# A minibinder against the synaptotagmin-9 C2 domain

The target is a C2 domain of human synaptotagmin-9.

Target sequence: ACGKLNFILKYDCDLEQLIVKIHKAVNLPAKDFSGTSDPYVKIYLLPDRKTKHQTKVHRKTLNPVFDEVFLFPVPYNDLEARKLHFSVYDFDRFSRHDLIGQVVVDHFLDLADFPRECILWK

Starting minibinder: QPPDNLSSRQRLAVRHNHSQMKKALKRKDATASADFAKASGEVNRLLKLAPKSDDEEMQEFRRSMARLLAEAEARGPSGVIAALQ

Folding the sequences together gives this model.
């Protein structure tokens, strides 16, 4: 387990948009011997990889609070075939960013309307 | 025994069908009336699954249903009412 991600999902049927709010992550592991991280979240609504959303980087925290909202245009009838992919990276200005943890949320419509928490895995 | 509140998927279905009712009222094609009737029936069916829910969003949908049905009834032969028969 690589910490947990807190989020809320809603679907706007009039605009045909999935609304994803990334609230926070908790108990992220430090990636190396630094004792901290500079986390940010990447979000895809698979199988589409063209539309990518990314939170701002939060510096020196293992418990970042993002409170950022992202929109994915998607027709209602396509929702069942889609999966949410959340990945948390440790920003590093000098090298490739390391993956802290990730999760693919299947059947995410069962989770809509209420705050949710998922375990991140590496 | 009916639940107190609708599930996330049932709420989504209410929102979807309610949106379909609104879209159908703006259309003049031959299928608009049938689409309205189908969506209206589904909203009514879903709302009856939790008839005593105090969820404010679902109560707004109950009120909105009354308004949309009244609007559909008022449109006359060239509109949704004529096609509902």

All structures and binding outcomes described here are predicted by computation, not measured in a laboratory.

## Helix 1 beside target Tyr76 and Asp14

Relative to the starting sequence, which serves as the working design, Ala13→Arg leaves the predicted association about the same. Both side chains only graze target Tyr76, so the longer arginine adds no firm contact. Alanine stays.

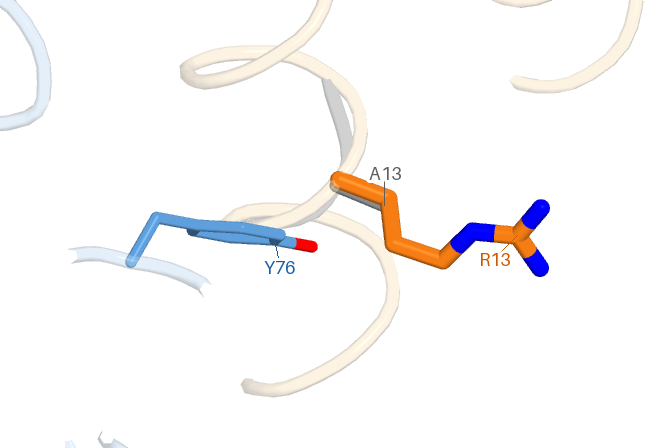
Ala13→Arg beside target Tyr76, with the old side chain in gray, the new one in orange and the target in blue. Each close-up shows one of several predicted models, with close polar atoms joined by dashes; the text goes by what most predictions agree on, which may be fewer bonds.

For the His16→Gln design, the computed strength of binding shrinks sharply. Binder His16 rests against target Tyr76, and glutamine may be a poor substitute because it has no ring to lay against the tyrosine. The variant cannot be placed reliably on the target, so its contacts are unknown. Histidine is retained.

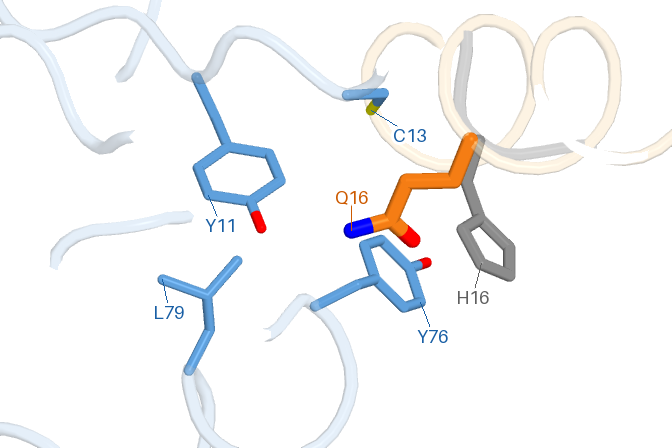
His16→Gln, laid onto the earlier design's pose, with target Tyr11, Cys13, Tyr76 and Leu79.

The binder with Lys22→Ser is expected to bind about as avidly as the working design. Lysine forms a salt bridge with target Asp14, whereas the short serine makes no lasting contact. That bridge therefore seems dispensable here, though the swap is not kept.

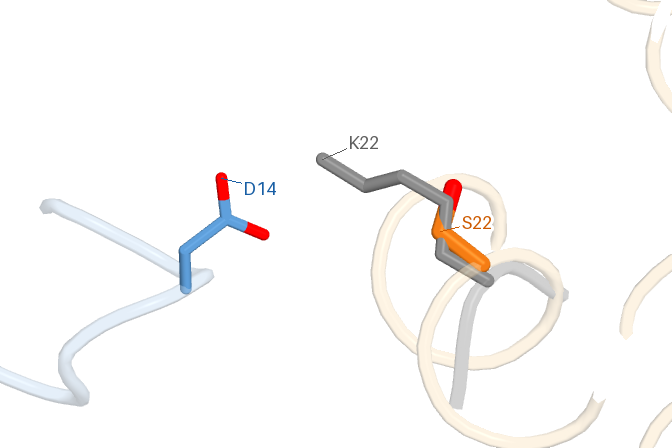
Lys22→Ser beside target Asp14.

## The helices behind the interface

Relative to the working design, Ser40→Ala makes little difference to the modelled association. Neither residue, on helix 2, holds a contact with the target. Binder Ser8 gains a hydrogen bond to the backbone of target Asp110 without evident benefit, and Ser40 stays.

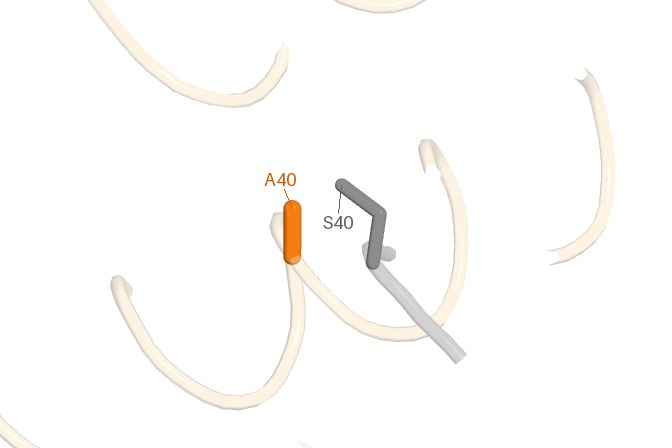
Ser40→Ala, with no target residue near enough to draw.

With Met58→Ile, the predicted strength of binding grows. This helix 3 position has no steady target contact before or after. Elsewhere, binder Lys23 now lies against target Asp14 and hydrogen-bonds to its backbone, while binder Ser8 loses its packing and hydrogen bond with target Ala112. The branched isoleucine may alter how helix 1 is presented, but the contacts do not establish a cause. Ile58 enters the working design.

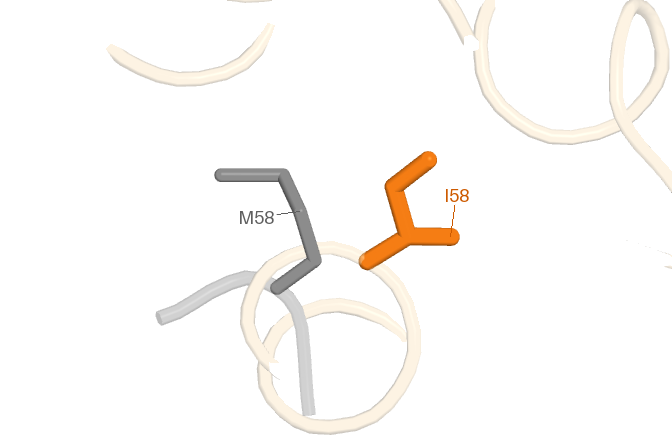
Met58→Ile, with no target residue in range.

## Position 9 and outlying sites

The binder carrying Arg9→Lys is predicted to hold the target about as well as the working design. From helix 1, arginine forms salt bridges with target Glu80 and Asp110 and packs against the latter. Lysine keeps the positive charge but only the Glu80 bridge, which suggests that the Asp110 bridge is not essential. Arginine remains.

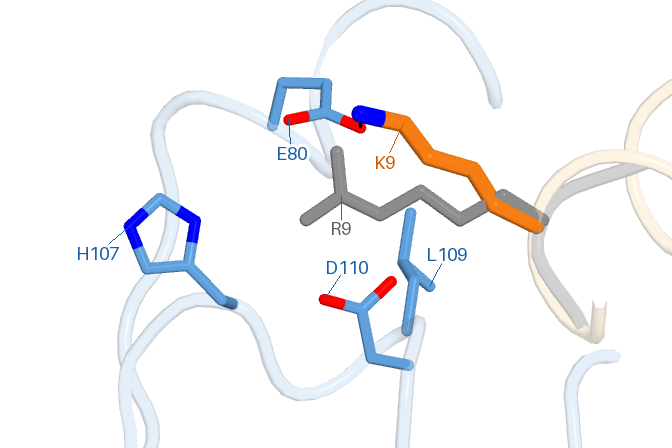
Arg9→Lys among target Glu80, His107, Leu109 and Asp110.

Compared with the working design, Asp35→Glu leaves the computed association essentially unchanged. The swap lengthens an acidic side chain on helix 2 that engages the target in neither form, and it is set aside.

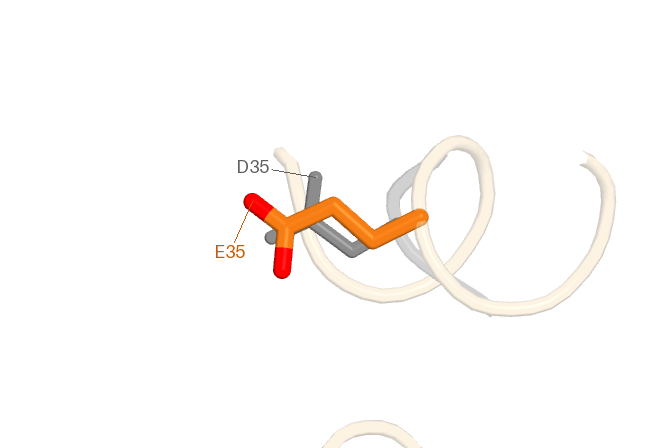
Asp35→Glu, with no target residue close enough to show.

For the Arg9→Leu design, the predicted strength of binding persists. Leucine gives up the salt bridges and packs against target Leu109 and Asp110. Nonpolar contact plausibly makes up for the lost charge pairing, but with no net gain Arg9 stays.

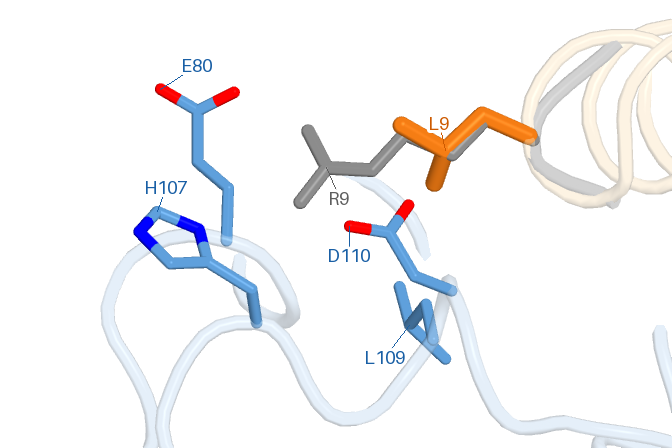
Arg9→Leu among target Glu80, His107, Leu109 and Asp110.

The binder with Pro2→Glu is expected to match the working design in affinity. Neither the rigid proline nor the charged glutamate settles on the target from this N-terminal loop, and the swap is dropped.

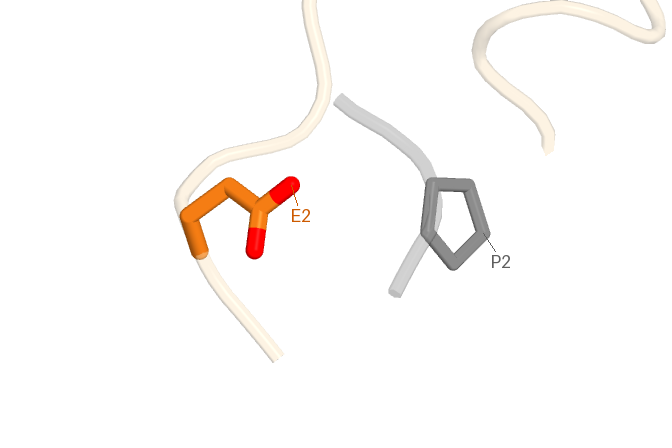
Pro2→Glu, with the old binder laid onto the new pose and no target residue in range.

## Helix 1 along target Asp14, Leu109 and Cys13

Relative to the working design, Lys22→Arg strengthens the predicted association. Arginine preserves the salt bridge to target Asp14, while binder Leu12 loses contact with target Tyr11 and Tyr76. Since serine does as well as lysine here, the gain may reflect something particular to arginine, such as the fit of its flat guanidinium group to a carboxylate. Arg22 is carried forward alongside Ile58.

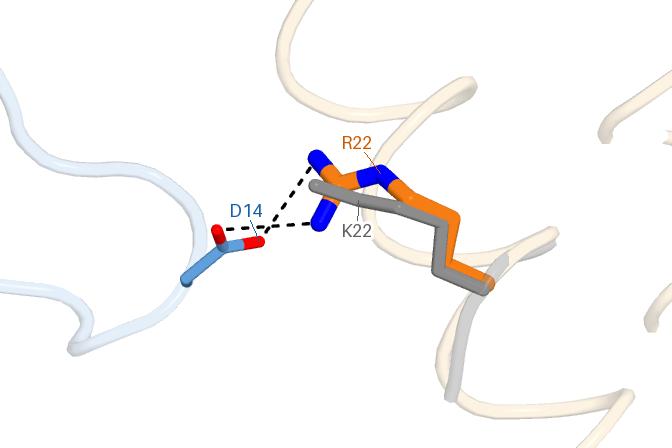
Lys22→Arg beside target Asp14.

For the Leu12→Trp design, modelled binding strength falls steeply. Leucine sits against target Leu109. Tryptophan keeps that contact and reaches target Tyr11, and the backbone of binder Ala13 gains a hydrogen bond to target Tyr76. These added contacts do not explain the loss, although the bulky indole may fit poorly in a space that suits leucine. Leu12 is retained.

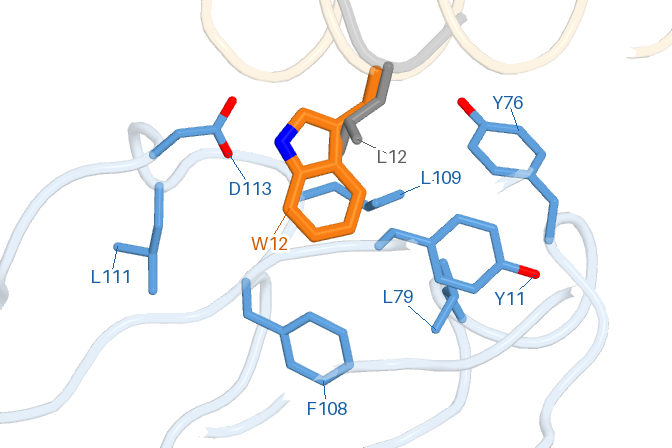
Leu12→Trp among target Tyr11, Tyr76, Leu79, Phe108, Leu109, Leu111 and Asp113.

The binder with Ser19→Asp is predicted to bind far less avidly than the working design. Serine nestles against target Cys13, hydrogen-bonding to its backbone and to target Asp14. Aspartate still touches Cys13 but brings a negative charge close to Asp14, and binder Arg22 and Lys23 both lose their hold on that residue. Repulsion is the likely cause. New contacts from binder Ser8 to target Ala112 and from binder Arg9 to target Leu109 do not compensate, so Ser19 stays.

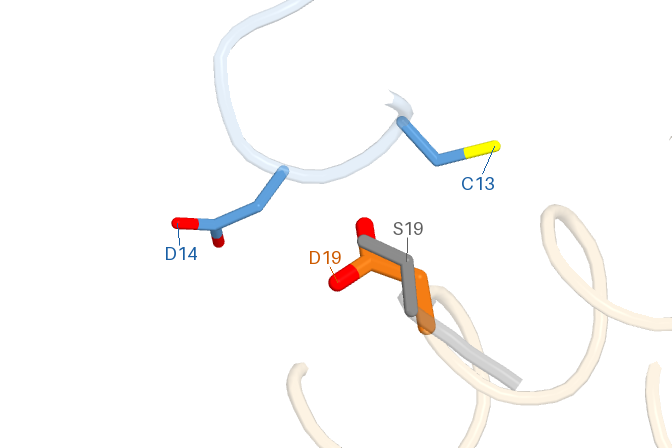
Ser19→Asp beside target Cys13 and Asp14.

## Helix 4, away from the contact face

Against the working design, Ile81→Ala does not appreciably alter the computed association. Neither side chain has a lasting target contact. Binder Leu12 regains its packing against target Tyr11 and Tyr76, which hints that those contacts count for little. The swap is not adopted.

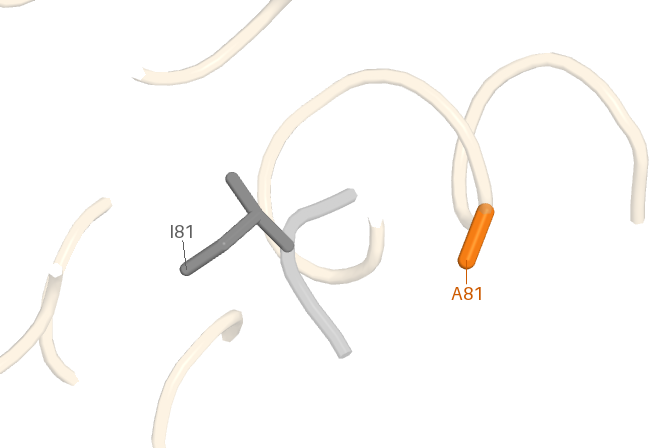
Ile81→Ala, with the old binder laid onto the new pose and no target residue near enough to draw.

## The two ends of the helix 1 contact face

With Ser8→Ile, the predicted strength of binding grows. Serine touches only target Asp110, whereas isoleucine also reaches Ala112 and Phe114 in the adjoining target loop. Binder Arg9 gains packing against target Leu109 as well. The larger hydrophobic side chain probably covers nonpolar surface that serine leaves exposed. Ile8 joins the working design.

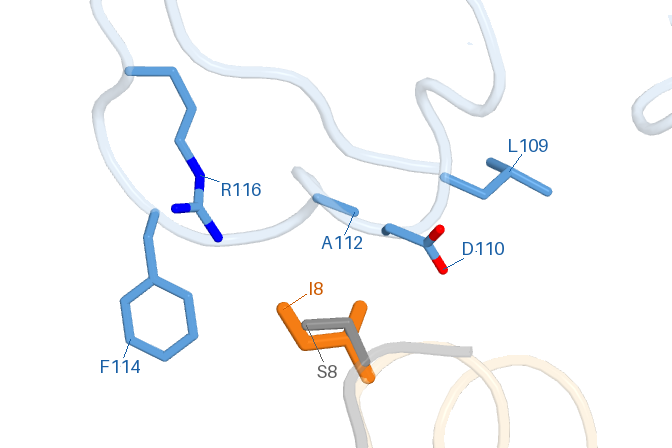
Ser8→Ile among target Leu109, Asp110, Ala112, Phe114 and Arg116.

The binder with Arg9→Trp is expected to bind less avidly than the working design. Arginine here lies against target Leu109 and Asp110 and forms a salt bridge with the latter. Tryptophan leaves Asp110 and rests on target Glu80 and Leu109, while binder Ile8 loses target Ala112. Because leucine is tolerated earlier, bulk or shape is a likelier cause than lost charge. The swap is discarded.

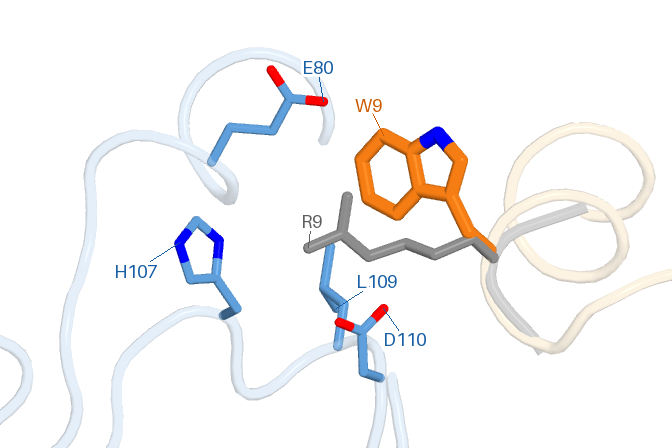
Arg9→Trp among target Glu80, His107, Leu109 and Asp110.

Relative to the working design, Lys23→Phe leaves the modelled association much as it is. Phenylalanine still leans on target Asp14, but the hydrogen bond to that residue's backbone is gone. The bond appears to be minor or offset by packing of the ring. Lysine stays.

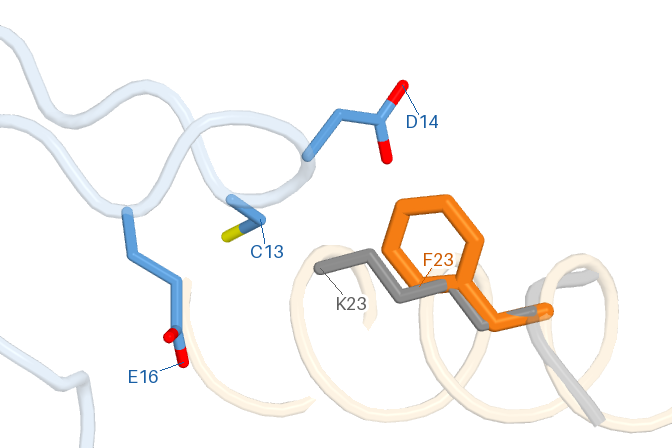
Lys23→Phe beside target Cys13, Asp14 and Glu16.

For Arg9→Leu, now in a design that carries Ile8 and Arg22, computed binding strength again persists. Leucine keeps the packing against target Leu109 and Asp110 without the salt bridge, supporting the inference that charge is optional here. The working design keeps arginine.

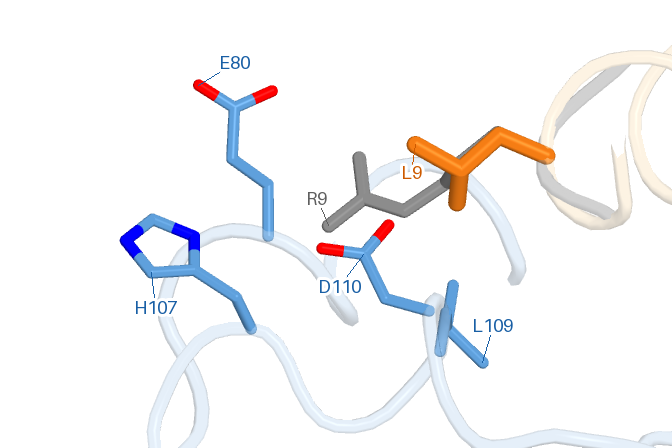
Arg9→Leu with target Glu80, His107, Leu109 and Asp110.

## The interface as a whole

The best design is Ser8→Ile + Lys22→Arg + Met58→Ile. It is predicted to bind far better than the starting minibinder, and its interface is modelled with confidence.

Final sequence: QPPDNLSIRQRLAVRHNHSQMRKALKRKDATASADFAKASGEVNRLLKLAPKSDDEEIQEFRRSMARLLAEAEARGPSGVIAALQ

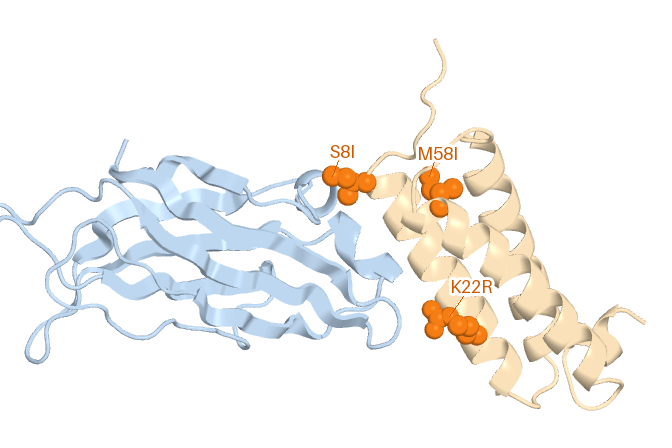
The final complex, with the target in pale blue, the binder in pale orange and the changed side chains Ile8, Arg22 and Ile58 as orange spheres.

The predictions favor a binder that meets this target along one face of helix 1. At one end they favor aliphatic side chains of moderate size, with Ile8 against target Asp110, Ala112 and Phe114, and Leu12 against target Leu109. Binder position 9 accepts arginine, lysine or leucine. In the middle, they favor keeping the ring of binder His16 against target Tyr76. Binder Arg15 pairs with target Asp113, although no swap tests its importance.

At the other end, the target loop bearing Cys13 and Asp14 is best matched by a small, neutral hydrogen-bonding residue, serine, at binder position 19 and by arginine at 22, while position 23 takes lysine or phenylalanine. Away from the interface, isoleucine is preferred at binder position 58, presumably for an indirect reason. The predictions argue against tryptophan at binder positions 9 and especially 12, glutamine at 16, and a negative charge at 19 beside target Asp14.